# Substitutions in an antibody Fv facing an S1 motif protein

The target is an S1 motif domain-containing protein from Bacteroidota, possibly a single domain of it: MSFKIVGTAKYMDLGTGFWGIVSDDGNEYLPMPMPDQLKLDGHKVECKAVKIDAMNMFMWGEPVRIVSFKTLNP

The starting Fv is: VH: EVQLLESGGDLIQPGGSLRLSCAASGVTISKARMSWVRQAPGKGLEWVSIINKYGQTAYADSVKGRFTISRDNSKNTLYLQMHSLRAEDTAVYYCARVDMYFSLDVWGKGTTVTVSS VL: DIVMTQSPSFLSASVGDRVTITCRASQGIRRWLAWYQQKPGKAPKLLIQAKGKLHSGVPSRFSGSGSGTEFTLTISSLQPEDFATYYCQQNYTALSTFGQGTKVEIK

Co-folded model of the target and the binder:
């Protein structure tokens, strides 16, 4: 059930703060958790994720688990 | 050309019920975060309700328990079901699309609800 | 509940003037504040997206600044089409709230 995400890492300083990914096609994803290597606000990311059934208190993004990712240069 | 068109506003007595509709074109409601905002005559804007792409909802305290936001994906239409209407619910009701920063970047033209004896 | 207070509630200005409207939040909201313009009989329209980005198609004479509790909408050179009521909105909590509005008139 994994799928590919190509997009941009975003730090959302809403409430306690969270990391999201906005895909190039405009979808919002909420990694639970965001891998530390991808915590670069505004940087391109390419990863594989699975959708998860988790509580989403931010009303932002779809909860996912990142199962693998490429390290992308700036 | 994203367009939102509200309908269903009417004159109704206190305690009555009414369902507002918001027909969308140029945007797929099921893939959007959508909101209702109202404006009483001569007054400012008041946020009413929001629904996200995943079906989570939230409501202003003034309408909680009386209003329900919903959508019909096959008709690409957002709804606001209103019950137990009060005079203070008299307003123009707008539907709006909510962007990634929770700003309201597309608005409909509004539909007028008047609650009066 | 976060109370948003705009000042002034009303201002009179001439074409070409620099206009400043302030919005104060009752608690810190970082930069989660948006600005809207509404003309009589029309729906509001977004001017400044939360986090400060000018919305697409909005003239560059509009700008937003501030963070925390104090925010400013500036119109650098007022034009005839800018006579309207302006609202701020905090997007920091799910129970989003608007300021009471600032009406800008020609004079």
């Amino acid at each position: 059930m994994s799928f590919k995400i190509v997009g941009t890492a975003k730090y959302m300083d809403l409430g306690t703060g969270f990391w999201g990914i906005v895909s190039d096609d405009g979808n919002e994803y909420l990694p639970m958790p965001m891998p530390d290597q991808l915590k670069l606000d505004g940087h391109k990311v390419e990863c594989k994720a699975v959708k998860i059934d988790a509580m989403n208190m931010f009303m932002w993004g779809e909860p996912v688990r990142i199962v693998s990712f490429k390290t992308l240069n700036p | 050309e994203v367009q939102l068109l509200e309908s269903g506003g009417d004159l109704i007595q206190p305690g009555g019920s009414l369902r507002l509709s918001c027909a969308a074109s140029g945007v797929t409601i099921s893939k959007a975060r959508m909101s209702w905002v109202r404006q009483a005559p001569g007054k400012g804007l008041e946020w009413v309700s929001i629904i996200n792409k995943y079906g989570q909802t939230a409501y202003a305290d003034s309408v909680k328990g009386r209003f329900t936001i919903s959508r019909d994906n096959s008709k690409n239409t957002l709804y606001l079901q209103m019950h137990s209407l009060r005079a203070e619910d008299t307003a123009v009701y707008y539907c709006a699309r909510v962007d990634m920063y929770f700003s309201l970047d597309v608005w409909g033209k509004g539909t007028t609800v008047t609650v009066s004896s | 509940d976060i109370v948003m207070t705009q000042s002034p509630s009303f201002l009179s200005a001439s074409v070409g003037d620099r206009v400043t409207i302030t919005c104060r939040a009752s608690q810190g909201i970082r930069r989660w504040l948006a600005w809207y313009q509404q003309k009589p009989g029309k729906a509001p329209k977004l001017l400044i997206q939360a986090k400060g980005k000018l919305h697409s198609g909005v003239p560059s004479r509009f700008s937003g600044s501030g963070s925390g509790t104090e925010f400013t909408l500036t119109i650098s050179s007022l034009q005839p089409e800018d006579f309207a009521t302006y609202y701020c909105q905090q997007n920091y909590t799910a129970l989003s709230t608007f300021g009471q509005g600032t009406k800008v008139e020609i004079k």

The site centers on two target loops, D13 to G17 and the methionine-rich M55 to G61, with E28, E62 and P63 on strands. At the start, VL mainly faces the first loop, while VH meets the second and the glutamates.

Numbering is sequential along each chain, and each variant is compared with the parent, the best design so far. All structures and outcomes are computed predictions, untested by experiment.

## 1. VH D99->T / VL S96->W

With VH D99->T / VL S96->W, predicted binding is enhanced. Neither old residue holds a steady contact, nor does VH T99, and VL W96 only grazes target M59. Elsewhere, VH K53 gains contacts with target G26 and E28, while some hydrogen bonds to the target backbone disappear. The benefit may be indirect, and this variant becomes the parent.

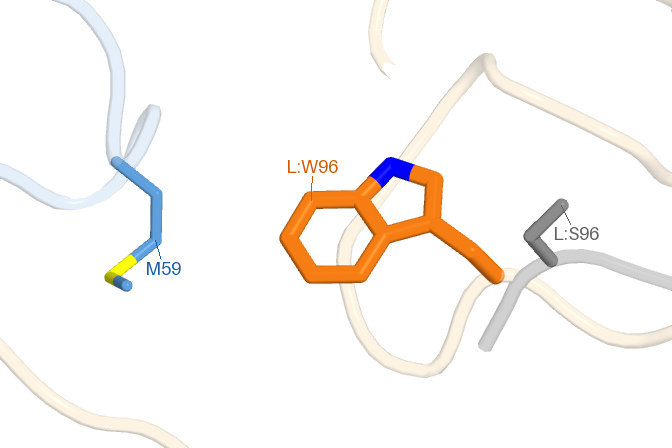
VL S96->W near target M59, with the old side chain gray, the new one orange and target residues blue. Throughout, dashed lines are the polar contacts of just the one model drawn; some don't hold up in repeat predictions, and the text doesn't count them.

## 2. VH R33->D / VL W32->Y

If VH R33->D / VL W32->Y is made, the Fv is predicted to bind far worse, with no reliable pose. In the parent, VH R33 forms a salt bridge with target E28, which aspartate would probably repel. VL W32 covers target M12, D13 and L14, and tyrosine offers a smaller ring. Either could be responsible.

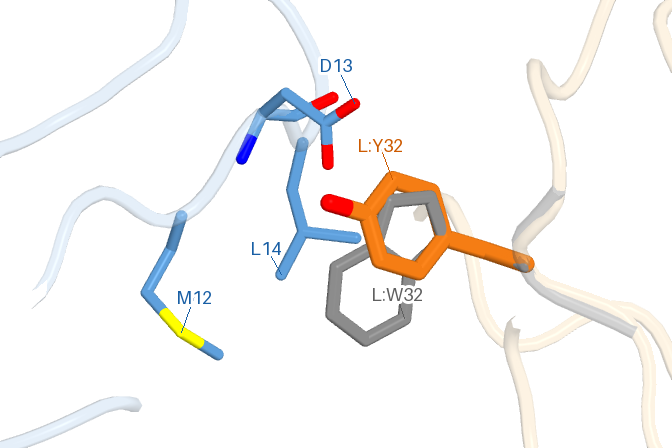
VL W32->Y overlaid on the parent's pose, beside target M12, D13 and L14.

## 3. VH Y54->K / VH M100->I / VL N91->Y

The VH Y54->K / VH M100->I / VL N91->Y change greatly hurts predicted binding, leaving the pose uncertain. Lysine removes the VH Y54 ring that lies against target G61 and E62. Branched isoleucine may fit poorly where VH M100 meets target V22 and W60, and tyrosine adds bulk where VL N91 brushes target L14. Their effects cannot be separated.

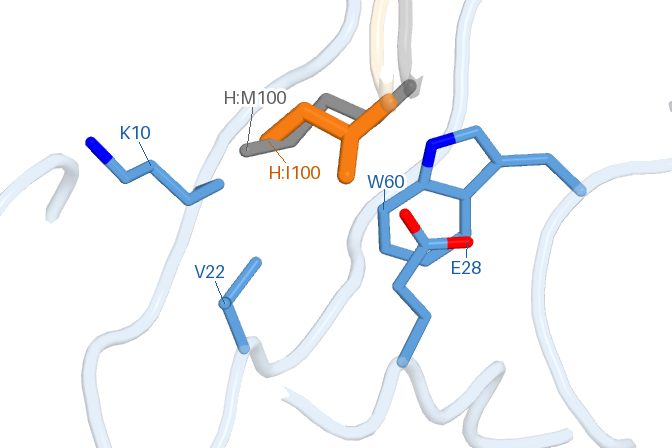
VH M100->I with target K10, V22, E28 and W60.

## 4. VL W32->K

In the presence of VL W32->K, modelled binding is diminished. Tryptophan rests on target M12, D13 and L14 and hydrogen-bonds to D13. Lysine makes a salt bridge with D13 and still reaches L14, but loses M12. In this pose, the charge pair apparently does not repay the loss of the broad ring.

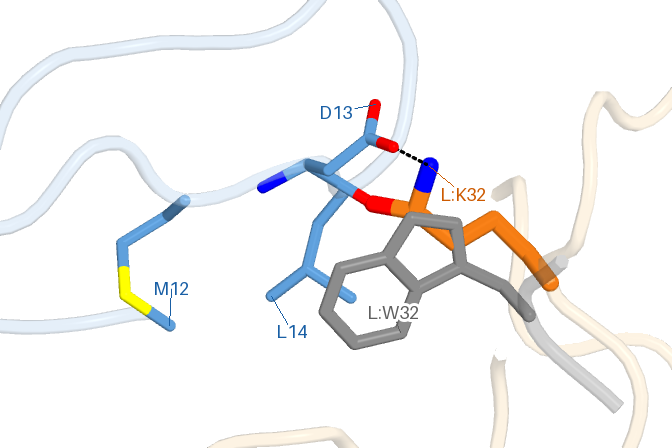
VL W32->K beside target M12, D13 and L14.

## 5. VL A94->P

If VL A94->P is made, the Fv is expected to bind better. Neither residue touches the target steadily, so contacts do not explain the gain. Proline restricts the backbone and may hold CDR-L3 in a useful shape. It is carried forward.

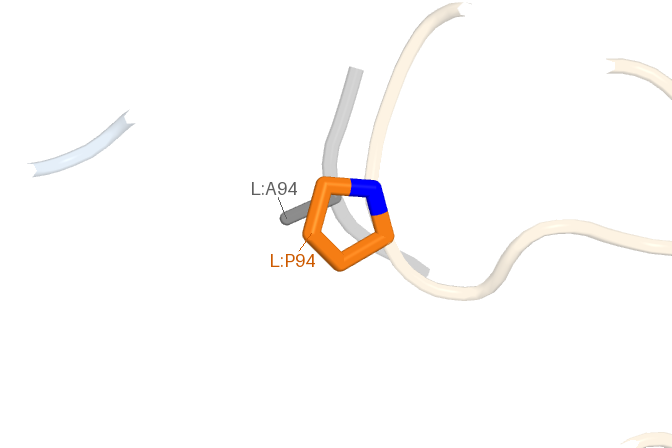
VL A94->P, with no target residue close enough to be drawn.

## 6. VH N52->R / VH Y101->H

The VH N52->R / VH Y101->H change sharply hurts predicted binding, and no dependable pose emerges. VH N52 sits at the edge of target M59, where a long, charged arginine may not fit. Histidine could also weaken the packing that VH Y101 makes against target M12.

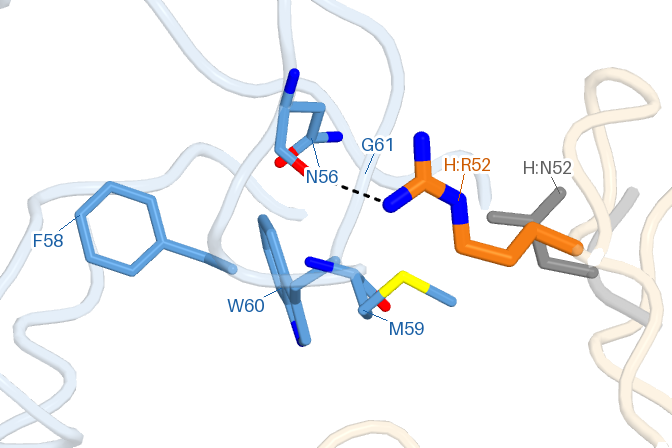
VH N52->R near target N56 and F58 to G61.

## 7. VH T99->D / VL P94->A

With the reversions VH T99->D / VL P94->A, predicted binding is diminished. VH position 99 still has no steady contact, and VL A94 just reaches target M57. The pose shifts, breaking the salt bridge between VH R33 and target E28. The result fits the proline's benefit in variant 5, but leaves the threonine's value open.

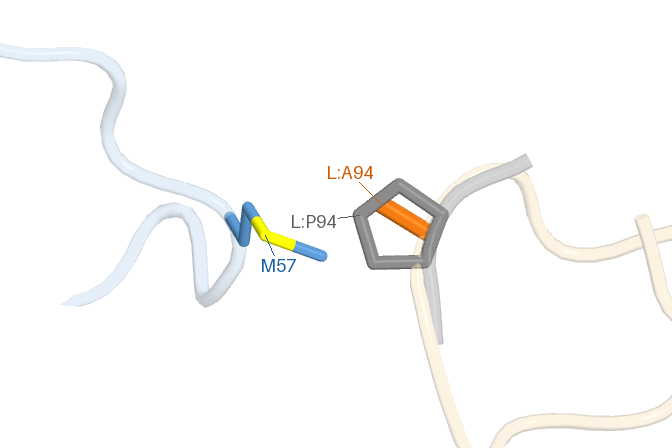
VL P94->A near target M57, with the parent overlaid on the new pose.

## 8. VH M100->D / VH F102->I

If VH M100->D / VH F102->I is made, the Fv is predicted to bind worse. VH M100 packs against target K10, V22 and W60, and VH F102 against L14 and W60. In a shifted pose, the aspartate only skims target L14 and the isoleucine target F58. Lost hydrophobic packing is a likely cause.

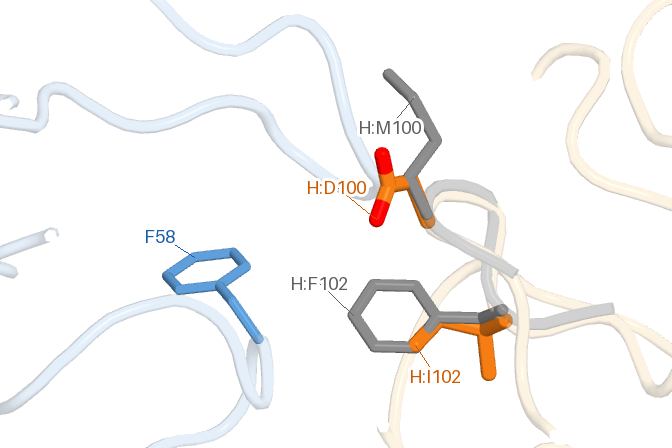
VH M100->D / VH F102->I near target F58, with the parent overlaid on the new pose.

## 9. VH A58->L / VH M100->L / VL W32->K

The VH A58->L / VH M100->L / VL W32->K change helps predicted binding. The pose shifts, and VH L58 reaches target M55, M57 and M59, where alanine met only M59. Leucine suits this greasy, flexible patch. VH L100 trades target K10, V22 and W60 for L14, while VH R33 leaves target E28 for M59.

VL K32 gives up the tryptophan's packing but forms a salt bridge with target D13 and a hydrogen bond to the G15 backbone. This substitution was unfavorable alone, so either the new setting suits it or the leucines outweigh its cost. All three are carried forward.

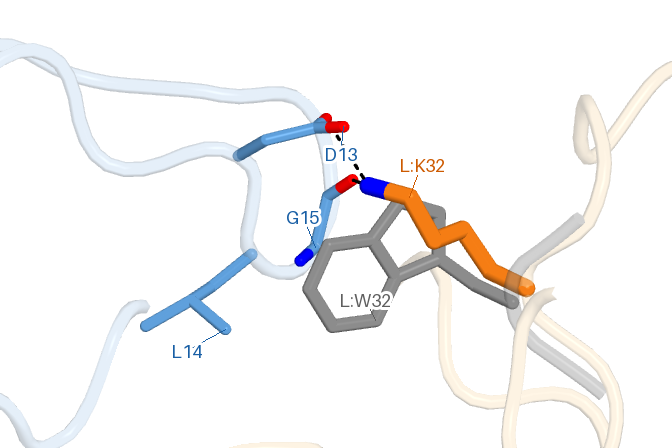
VL W32->K beside target D13, L14 and G15, with the previous parent overlaid on the new pose.

## 10. VH I50->R / VL K32->G / VL Y92->H

With VH I50->R / VL K32->G / VL Y92->H, modelled binding is greatly diminished and the pose is unresolved. Arginine puts a charge where VH I50 meets target M59. Glycine cannot make the salt bridge to target D13, and histidine shrinks the VL Y92 ring lying over target G15 and T16. Each could contribute.

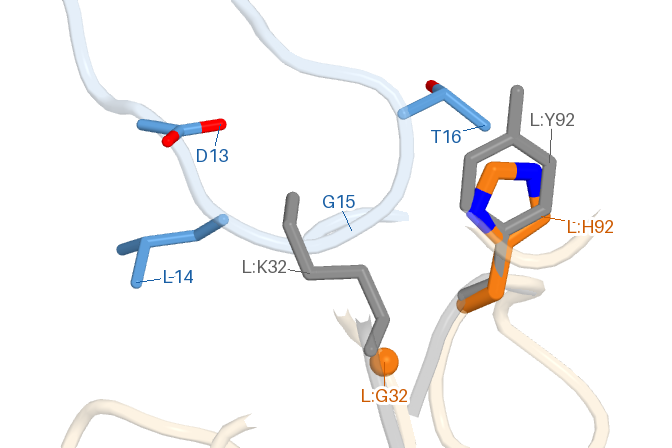
VL Y92->H / VL K32->G overlaid on the parent's pose, beside target D13 to T16.

## 11. VH N52->K / VH L58->F

If VH N52->K / VH L58->F is made, the Fv is expected to bind far worse, again without a trustworthy pose. VH N52 packs against target M59 and hydrogen-bonds to its backbone. As in variant 6, a long cation may not fit there, though phenylalanine could also crowd the target methionines around VH L58.

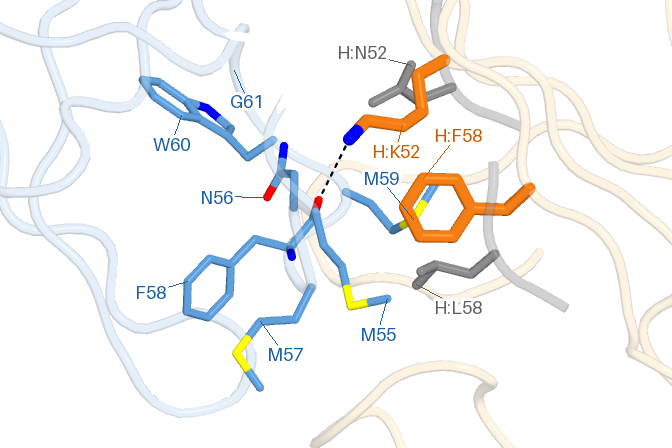
VH N52->K / VH L58->F beside target M55 to G61.

## 12. VL K32->H

The VL K32->H change hurts predicted binding. Histidine keeps the hydrogen bond to the target G15 backbone but loses the salt bridge with D13, and VL Y92 loses its backbone bond to target T16. Shorter and mostly neutral, histidine seems a poor replacement for lysine in this pose.

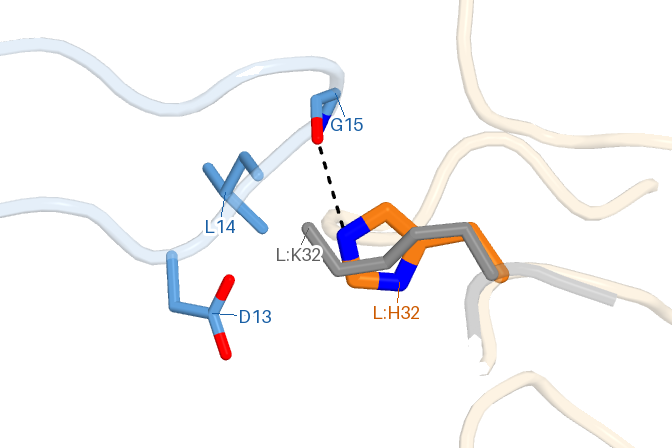
VL K32->H beside target D13, L14 and G15.

## 13. VH Q56->N / VH F102->M / VL L95->P

With VH Q56->N / VH F102->M / VL L95->P, predicted binding is enhanced. The shorter VH N56 keeps the hydrogen bond to target N56 and packs against M59 instead of P63. VH M102 also meets M59, whereas phenylalanine touched target L14, G15 and F58. VL position 95 has no steady contact before or after.

VH R33 gains a hydrogen bond to the target M59 backbone. A closer fit around M59 or a stiffer CDR-L3 may explain the improvement, and the three together form the new parent.

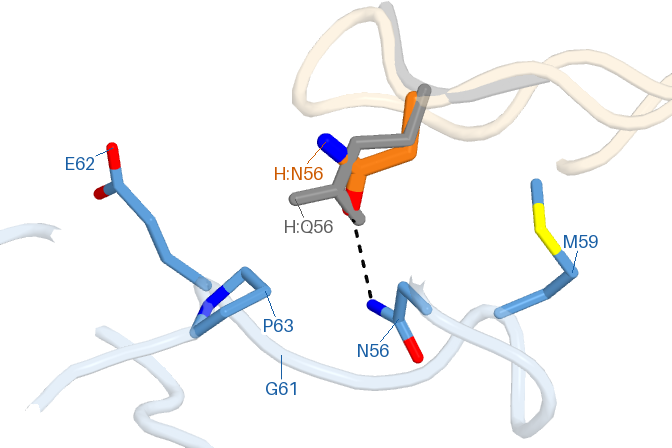
VH Q56->N with target N56, M59, G61, E62 and P63.

## 14. VH Y101->D

If VH Y101->D is made, the Fv is predicted to bind about equally well. Tyrosine packs against target L14, while aspartate hardly reaches it, suggesting that this contact adds little. The parent is retained.

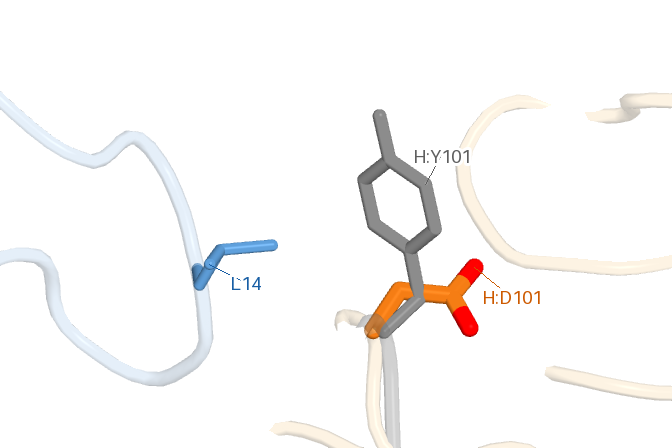
VH Y101->D near target L14.

## 15. VH R33->K / VL Y92->D

The VH R33->K / VL Y92->D change greatly hurts predicted binding. VH K33 preserves arginine's packing and backbone hydrogen bond at target M59. VL D92, however, loses most of tyrosine's contact with target G15 and T16, including the backbone bond to T16. This points toward the lost ring, although neither substitution is tested alone.

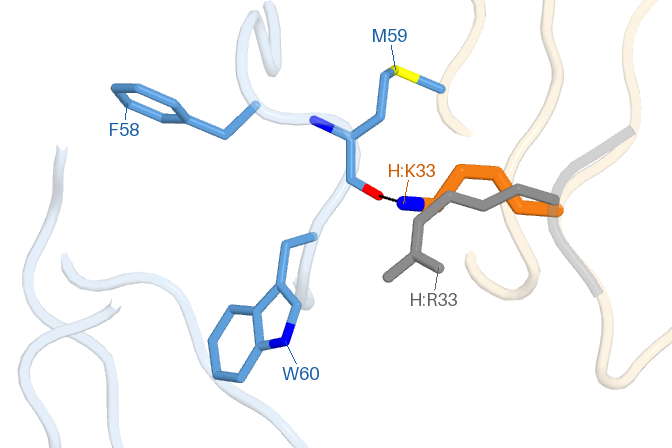
VH R33->K beside target F58, M59 and W60.

## 16. VH Y101->M

In the presence of VH Y101->M, modelled binding is essentially unaffected. Methionine touches target L14 more lightly than tyrosine, and VH Y54 loses its hydrogen bond to the target E28 backbone. As with aspartate, the position appears tolerant, and the parent is retained.

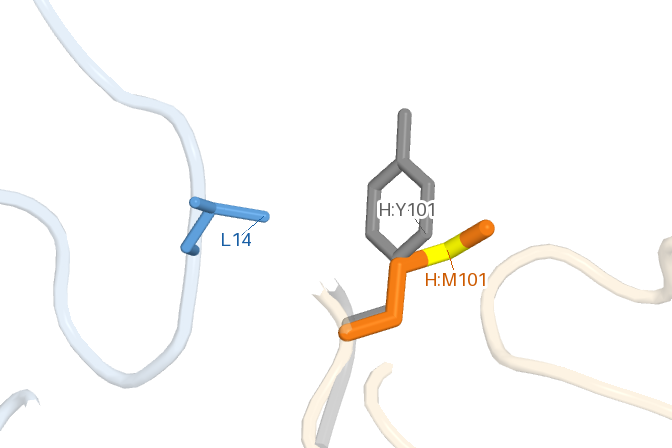
VH Y101->M near target L14.

## The resulting design

Variant 13 is the best overall, with a confidently modelled interface and far better predicted binding than the start. It carries VH Q56->N / A58->L / D99->T / M100->L / F102->M and VL W32->K / A94->P / L95->P / S96->W.

Its sequence is: VH: EVQLLESGGDLIQPGGSLRLSCAASGVTISKARMSWVRQAPGKGLEWVSIINKYGNTLYADSVKGRFTISRDNSKNTLYLQMHSLRAEDTAVYYCARVTLYMSLDVWGKGTTVTVSS VL: DIVMTQSPSFLSASVGDRVTITCRASQGIRRKLAWYQQKPGKAPKLLIQAKGKLHSGVPSRFSGSGSGTEFTLTISSLQPEDFATYYCQQNYTPPWTFGQGTKVEIK

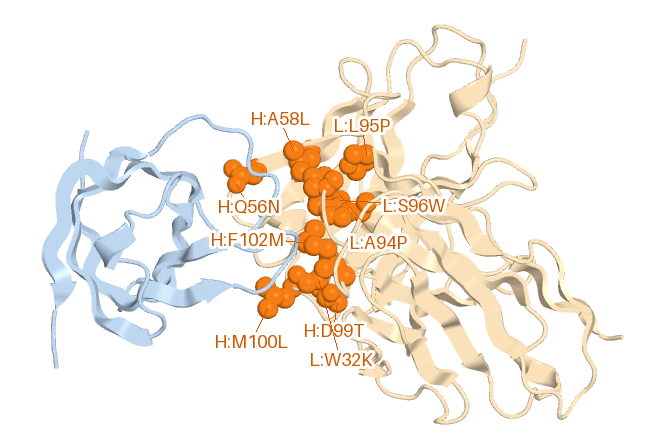
The whole final complex, with the target pale blue, the binder pale orange and side chains that differ from the start as orange spheres.

## What this target wants

The predictions favor a close, largely hydrophobic fit around target M59. VH I50, L58 and M102 supply nonpolar side chains, with L58 extending to target M55 and M57. VH R33 and N52 bond to the M59 backbone, and VH N56 pairs with target N56. Nearby, VH K53 forms a salt bridge with target E28, and the VH Y54 ring covers target G61 and E62.

At the other loop, they favor positive charge facing target D13, from VL K32 and K51, although lysine at VL 32 is favored only in the later pose. They also favor tyrosine at VL 92 over target G15 and T16, and a nonpolar VH 100 against target L14. Proline is favored at VL 94, which ends up against target M57, while VH 101 tolerates varied side chains.

The predictions argue against histidine at VL 32, long cations at VH 50 or 52, acids at VH 33, VH 100 or VL 92, and removing the VH Y54 ring. Apart from the histidine, these warnings come from combined substitutions and remain tentative for any single position.